Interviewer: The starting design is a nanobody against an EF-hand domain-containing protein from Ditrysia.

Target: MGNAKSYPGLTQDVLEDYTNLTYLSKGEILHLMKKFYSINPDKLEADYQYRFSKEDIVNKFEVLRNNPFQDRLFRVFSSHDDGRFSFEDLLDLCSAMCPECPLEVKAAWAFKVFDLDDDNQISAKDICQIIDRLTWTGNNRSNFLDRESKAKIAEIILEETKLDSSGSIGLSEFKIMMSRIPEFSSSFYFKL

Starting nanobody: DVQLVESGGGLVQPGGSLRLSCAASGRGLSEYSFGWFRQAPGKEREFIGAIIWGDGRAYYALSEKGRFTISRDNSKNTLYLQMNSLRPEDTAVYYCAATKGSITLAESYDYWGQGTLVTVSS

In silico complex, binder last:
């Protein structure tokens, strides 16, 4: 996009700041703003900090509609805990999911997504539910995990945690576990 | 026209917490974004985070996400930096600053406080 168009709130200084605050390039940020703006231009012209609903976002960004952790992504990345996204919330999500995001940073976000009861621990119950969602086959387009990879990931997670039904792991243990499961990280790579 | 005074620095043990304050005064404060920077001995000044003009939302350097929280008093004259899980490498002089431009680039900031020293050591 050879972009002569200016978007509400996206000045040269702000664009530079977003480049310094995310793992995204200027081109990627502008691409995301073009899509985000197209959800409802009138709302953003009136309030450049407007927060769109989950439905509005997933209707525009199909890769999110098909993500098995969609509910958790909105819970974790919605800065106001309202299930709605500002442009900055969308940028945070996309930055975390891009290939340039370091694995350690990606693991910290993944931990929050997998902490299904928001207690800063991943319990054996959480692990079982994560495995169930990772074996979800409702969408061929977004499925980066084949059956063999899903089974391998489930086996590694259960083996590495060594949990009975009452145990849990924290962020430090999770980062180590995630570094040993390269197939797992593919669930947290996508482009919008 | 903007004057900034940091306070709250001191000696703290590793793993501890510290809350820094930045008192702002002068004309037109609502026209500025306010940032926190630090400078460790022998290093360049490093962006920590900032509050963008007018909206109250805080932004953080990628390296500091999760440990530091920036907030603003409702009176709009005082900024805070809450630092948790402190490490010896956090030892630095901490500055607050004001800009009408880029929030992440130190050269965009026109007004700076004198700094407050934070030492993390057992």

How does it sit?

Designer: The structures and binding effects are all computed rather than measured, and may be mistaken. Numbering is sequential along each chain, with no antibody scheme.

In the binder's CDR3, Ser102, Ile103 and Thr104 hydrogen-bond to Asp17 on a target helix. In CDR2, Arg57 and Tyr59 meet target Glu88. Framework Leu62 rests against target Leu21, Thr22 and Tyr23. This design is our baseline.

Interviewer: What does Arg57Gln/Ser102Tyr/Leu105His do to the binder?

Designer: Predicted binding is far weaker. It gives up Arg57's salt bridges to target Glu88 and Asp89, and the serine bonded to target Asp17. The variant cannot be placed reliably, so its new contacts are unknown.

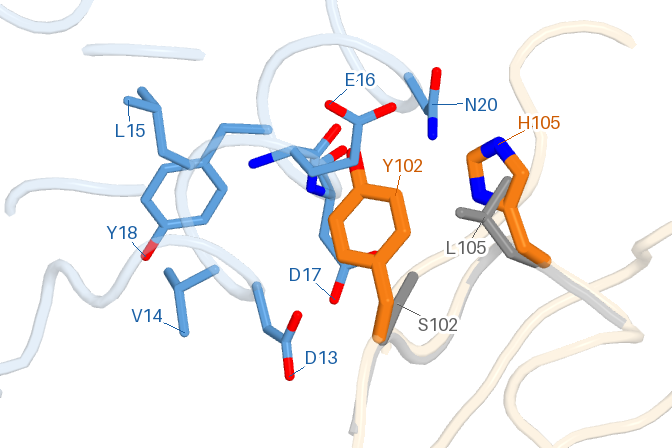
Ser102Tyr/Leu105His overlaid on the baseline pose, with old side chains gray, new ones orange and target residues, including Glu16 and Asp17, blue. These views use one predicted model apiece and draw its polar contacts as dashes; the description keeps to bonds found in a majority of the models.

Interviewer: And Gly101Thr?

Designer: It is predicted to be strongly deleterious. Gly101 in CDR3 only grazes target Asp13, so contacts explain little. The loop may need glycine's small size or backbone freedom.

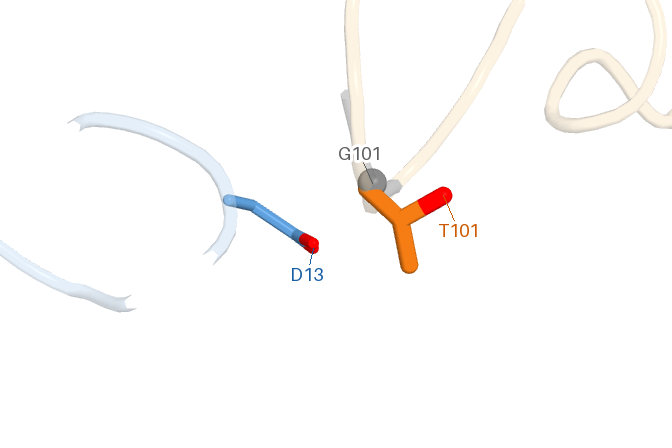
Gly101Thr on the baseline pose, beside target Asp13.

Interviewer: What about Ser102Tyr alone?

Designer: That variant is predicted to bind far more weakly. Serine hydrogen-bonds to target Asp17. Tyrosine also has a hydroxyl, but probably holds it too far out to make the same bond.

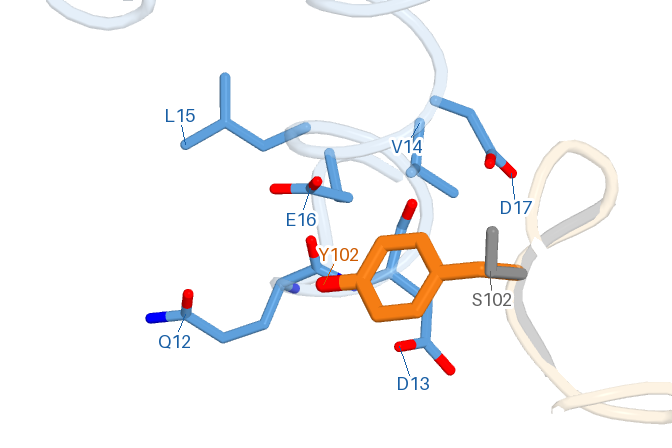
Ser102Tyr on the baseline pose, near target Asp13 and Asp17.

Interviewer: How does Asp55Ser fare?

Designer: Predicted binding is much weaker, with no dependable arrangement on the target. This CDR2 aspartate only brushes target Gln49, which doesn't account for the loss.

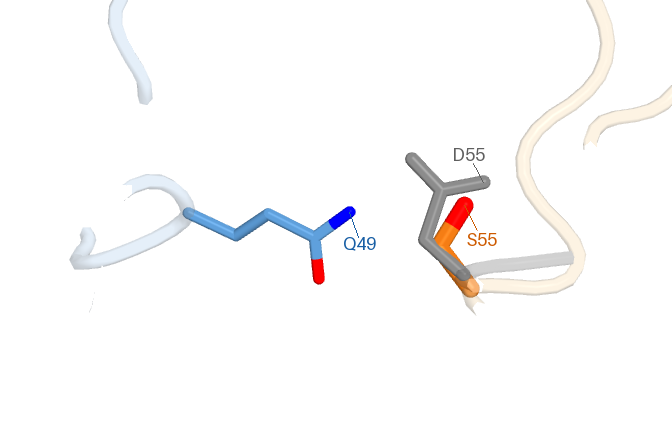
Asp55Ser on the baseline pose, beside target Gln49.

Interviewer: And Gly101Tyr?

Designer: It is predicted to be highly deleterious. As with threonine, the added side chain may crowd or reshape the loop near target Asp13.

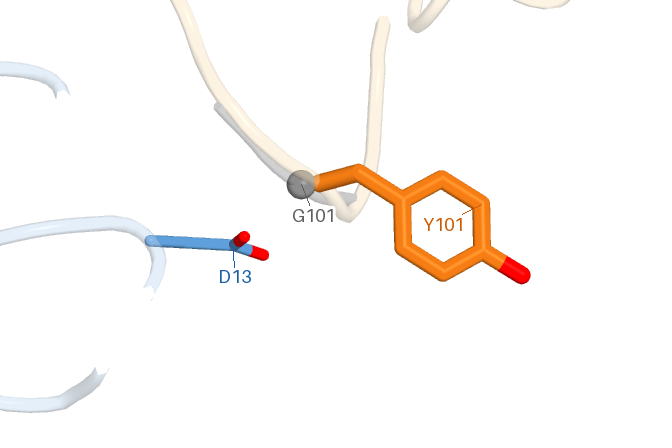
Gly101Tyr on the baseline pose, with target Asp13.

Interviewer: What happens with Ile103Leu?

Designer: Predicted binding is far weaker. Ile103 lies against target Asp17 and bonds to it through the backbone. Leucine is the same size but branches farther out, so isoleucine's shape may help position that backbone.

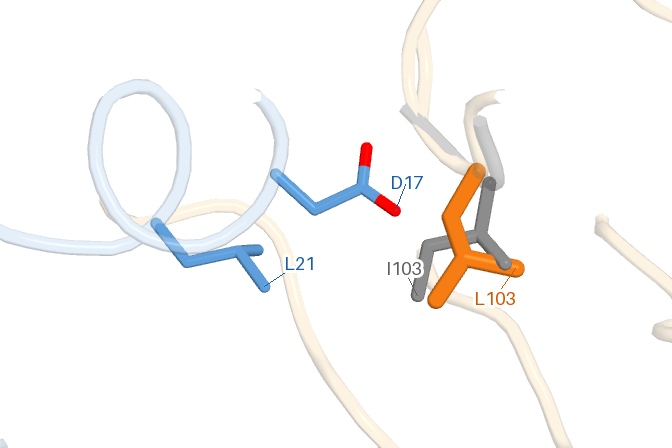
Ile103Leu on the baseline pose, near target Asp17 and Leu21.

Interviewer: And Gly101Gln/Ser102Arg/Leu105Phe?

Designer: Together they are predicted to be strongly deleterious. Arginine might seem suited to the acidic target helix, but the serine bonded to target Asp17 is gone, as is the flexible glycine. No credible complex emerges, and the effects can't be separated.

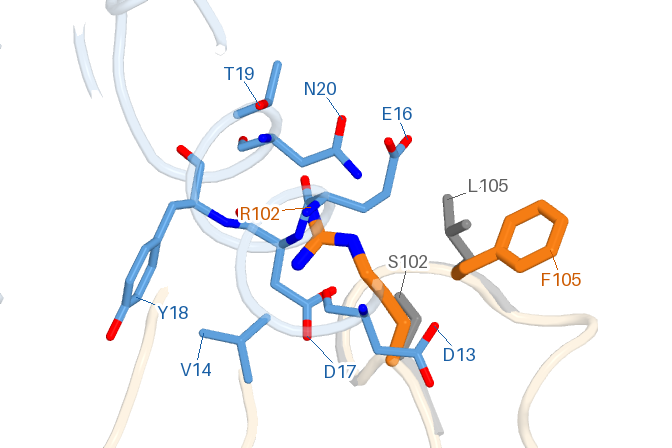
Ser102Arg/Leu105Phe on the baseline pose, near target Asp13, Glu16 and Asp17.

Interviewer: What about Ser102Gly?

Designer: It is predicted to bind much more weakly. Glycine has no hydroxyl to offer target Asp17. Taken with tyrosine, this suggests the position needs a short hydrogen-bond donor.

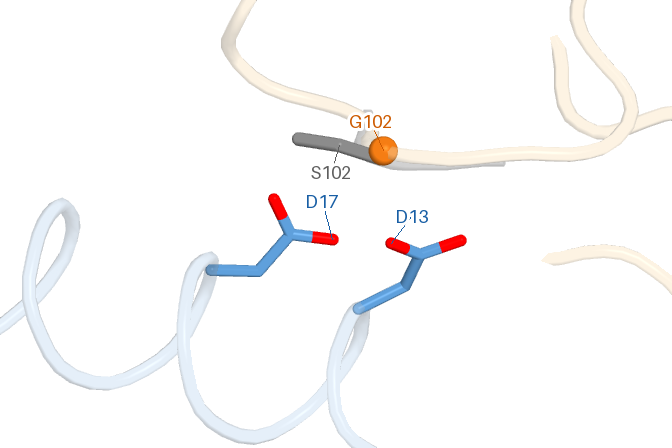
Ser102Gly on the baseline pose, with target Asp13 and Asp17.

Interviewer: How about Gly101Asn/Thr104Ile/Leu105Tyr?

Designer: Predicted binding is far weaker. Thr104 hydrogen-bonds to target Asp17 and Asn20 while nestling against target Leu21. Isoleucine keeps the branching but lacks the hydroxyl, a plausible cost, though the other replacements may contribute.

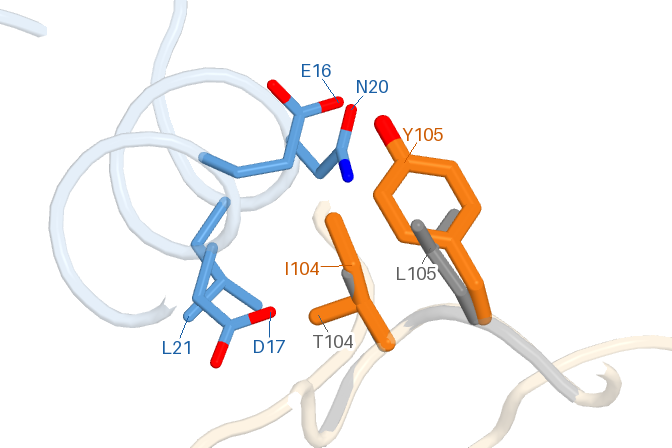
Thr104Ile/Leu105Tyr on the baseline pose, near target Glu16, Asp17 and Asn20.

Interviewer: And Arg57Asn?

Designer: On this baseline, it is predicted to be highly deleterious. Although close to the like-charged target Arg51, Arg57 pairs with target Glu88 and Asp89 and hydrogen-bonds to target Ser86. Short, neutral asparagine cannot form salt bridges, and presumably nothing here compensates.

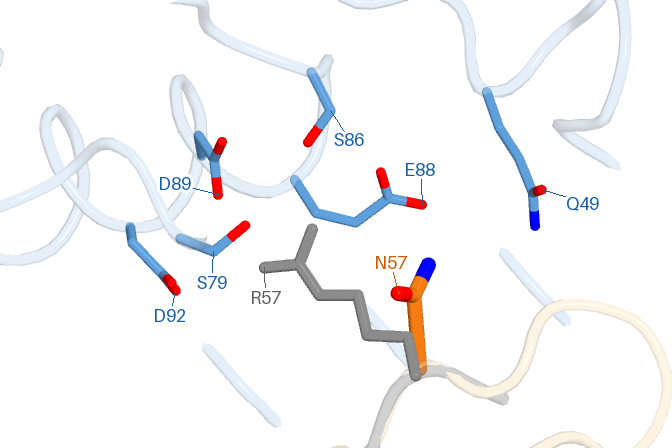
Arg57Asn on the baseline pose, near target Ser86, Glu88 and Asp89.

Interviewer: What does Arg57Tyr/Tyr59Pro/Thr104Leu do?

Designer: The variant is predicted to bind far more weakly. It loses Arg57's charge, Thr104's hydroxyl, and the Tyr59 side chain that leans on target Leu21 and hydrogen-bonds to target Glu88. Any of these could matter.

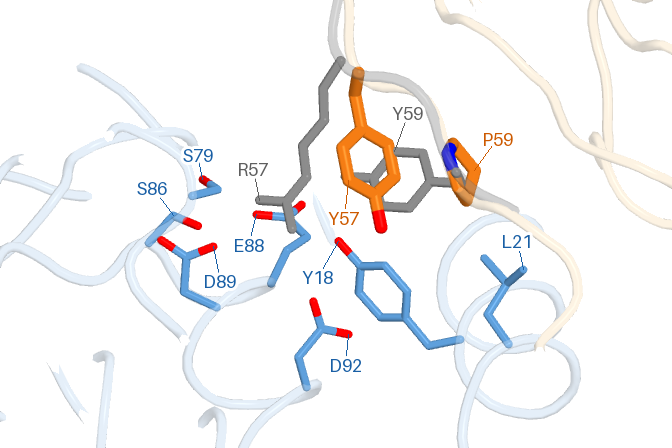
Arg57Tyr/Tyr59Pro on the baseline pose, with target Leu21, Glu88 and Asp89.

Interviewer: And Arg57Met/Gly101Thr/Thr104Ile?

Designer: Predicted binding is much weaker. Gly101Thr is already costly alone, and the other replacements put nonpolar side chains where polar ones engage target Glu88 and Asp17.

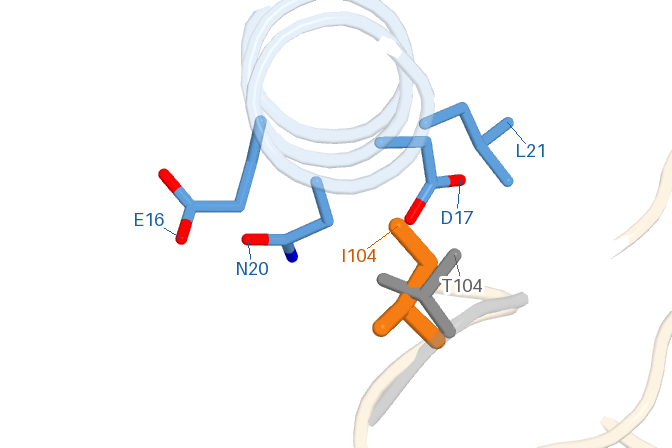
Thr104Ile on the baseline pose, near target Asp17, Asn20 and Leu21.

Interviewer: What about Arg57Lys/Tyr59Asn/Ile103Tyr?

Designer: That set is predicted to be strongly deleterious. Lysine preserves the charge, but the ring against target Leu21 disappears and a bulky one replaces isoleucine beside target Asp17. Without a trustworthy structure, the cause stays open.

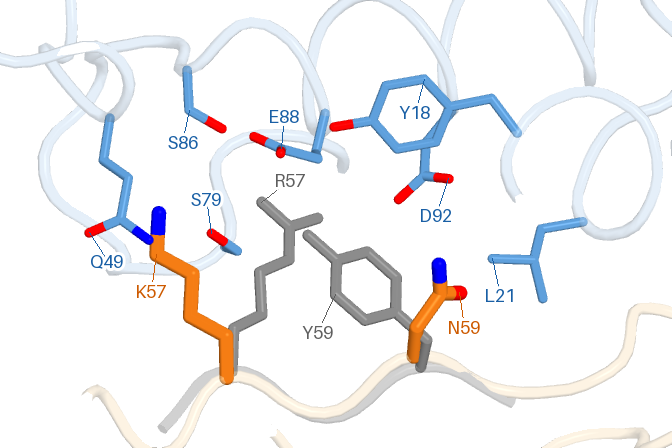
Arg57Lys/Tyr59Asn on the baseline pose, with target Leu21 and Glu88.

Interviewer: And Leu105Lys?

Designer: It is predicted to bind far more tightly. Leucine at this CDR3 position skims target Glu16 and Asn20, while lysine lightly touches only Glu16. With so little contact, the likely explanation is attraction between its positive charge and the acidic helix, although no salt bridge appears. This variant becomes the baseline.

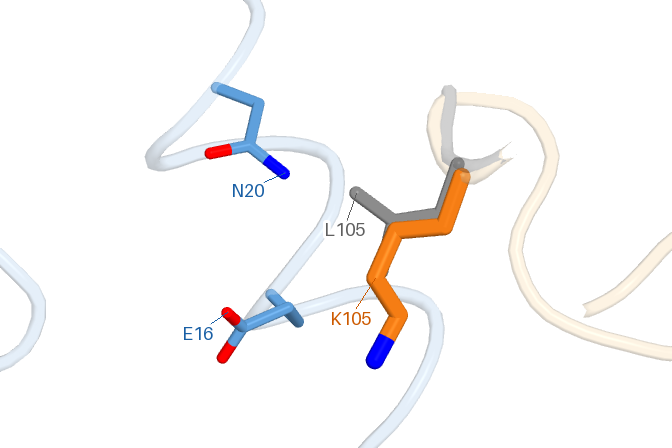
Leu105Lys beside target Glu16 and Asn20.

Interviewer: How does Lys105His compare?

Designer: Predicted binding is weaker. Histidine grazes target Glu16 and Asn20, and elsewhere binder Arg57 loses its salt bridge to target Glu88. Histidine is mostly uncharged at neutral pH, which fits the charge explanation. Lys105 stays.

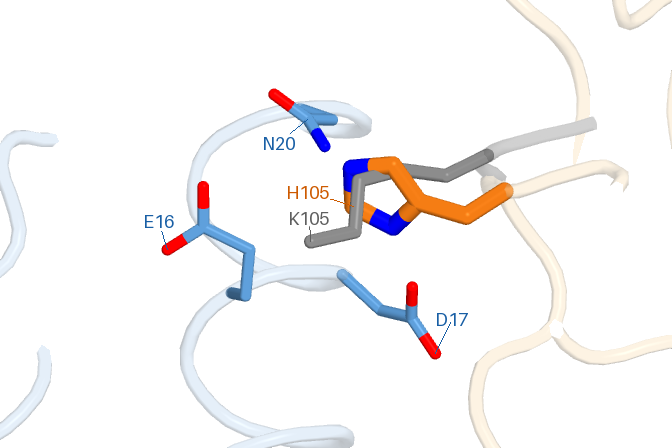
Lys105His with target Glu16, Asp17 and Asn20.

Interviewer: What about Ser30Asn/Ile52Arg/Arg57Asn?

Designer: The combination is predicted to be beneficial. Position 30 in CDR1 has no persistent target contact before or after. Ile52 in CDR2 has none either, but Arg52 just reaches target Val14 and Tyr18. Asn57 merely brushes target Glu88, giving up the baseline's salt bridges to target Glu88, Asp89 and Asp92.

So the contacts don't readily explain the gain. Arg57Asn alone is costly in the starting design; perhaps Arg52 and Lys105 now supply enough positive charge to make Arg57 dispensable. No single replacement can take the credit, and all three enter the baseline.

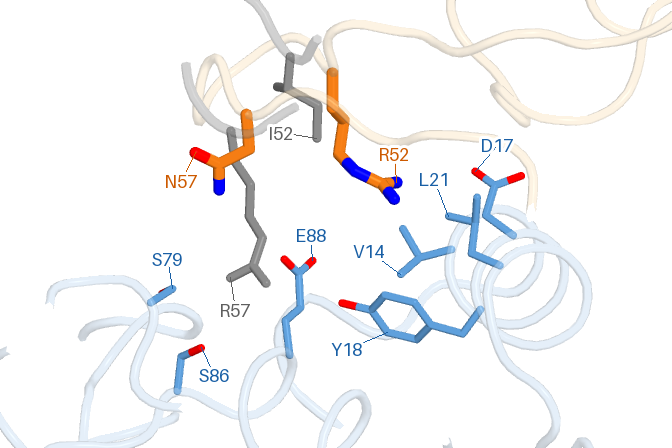
Ile52Arg/Arg57Asn with target Val14, Tyr18 and Glu88.

Interviewer: And Asp55Asn/Thr104Gln/Lys105His?

Designer: Predicted binding is far weaker, with no reliable placement. Binder Asp55 now lies near target Glu88, so neutralizing it might ease repulsion. But the variant also replaces the threonine bonded to target Asp17 and Asn20, and the lysine now resting against target Glu16. Those losses may outweigh any relief.

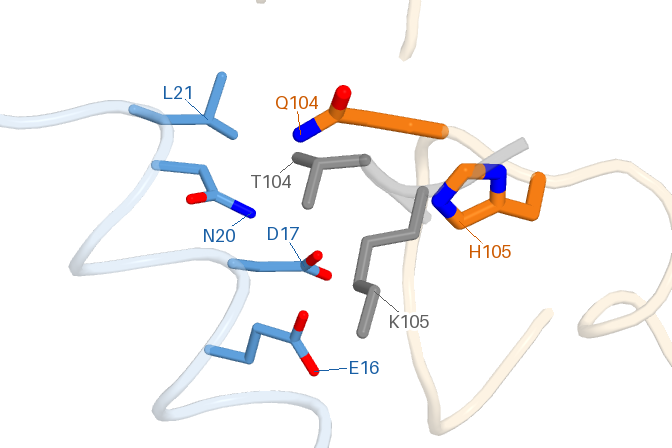
Thr104Gln/Lys105His with target Glu16, Asp17, Asn20 and Leu21.

Interviewer: Which design ranks highest overall?

Designer: The one carrying Ser30Asn/Ile52Arg/Arg57Asn/Leu105Lys. Its predicted binding is far stronger than the starting design's, and its interface is modelled with confidence.

Final nanobody: DVQLVESGGGLVQPGGSLRLSCAASGRGLNEYSFGWFRQAPGKEREFIGAIRWGDGNAYYALSEKGRFTISRDNSKNTLYLQMNSLRPEDTAVYYCAATKGSITKAESYDYWGQGTLVTVSS

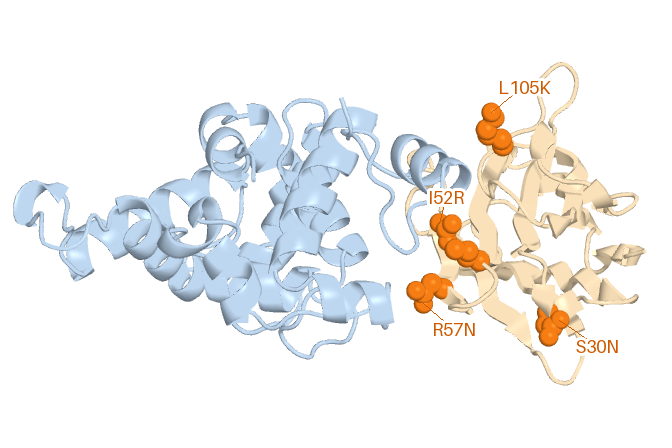
The whole final complex, with the target pale blue, the binder pale orange and side chains that differ from the start as orange spheres.

Interviewer: What does this target want from a binder?

Designer: The predictions favor a CDR3 closely fitted around target Asp17: small hydroxyl side chains at binder positions 102 and 104, isoleucine at 103, and glycine at 101. They also favor lysine at 105, next to target Glu16.

Binder Tyr59 offers an aromatic ring to target Leu21 and a hydrogen bond to target Glu88, while binder Leu62 adds nonpolar packing. Both persist in the final interface, though neither is tested alone. Binder position 57 prefers arginine to asparagine in the starting design, yet asparagine is accepted alongside Asn30, Arg52 and Lys105.

The predictions argue against adding bulk at 101 or 102, stripping the CDR3 hydroxyls, or trading lysine for histidine at 105. Even the mild-looking Ile103Leu and Asp55Ser carry large predicted costs, so neither similar chemistry nor sparse contact makes a replacement safe.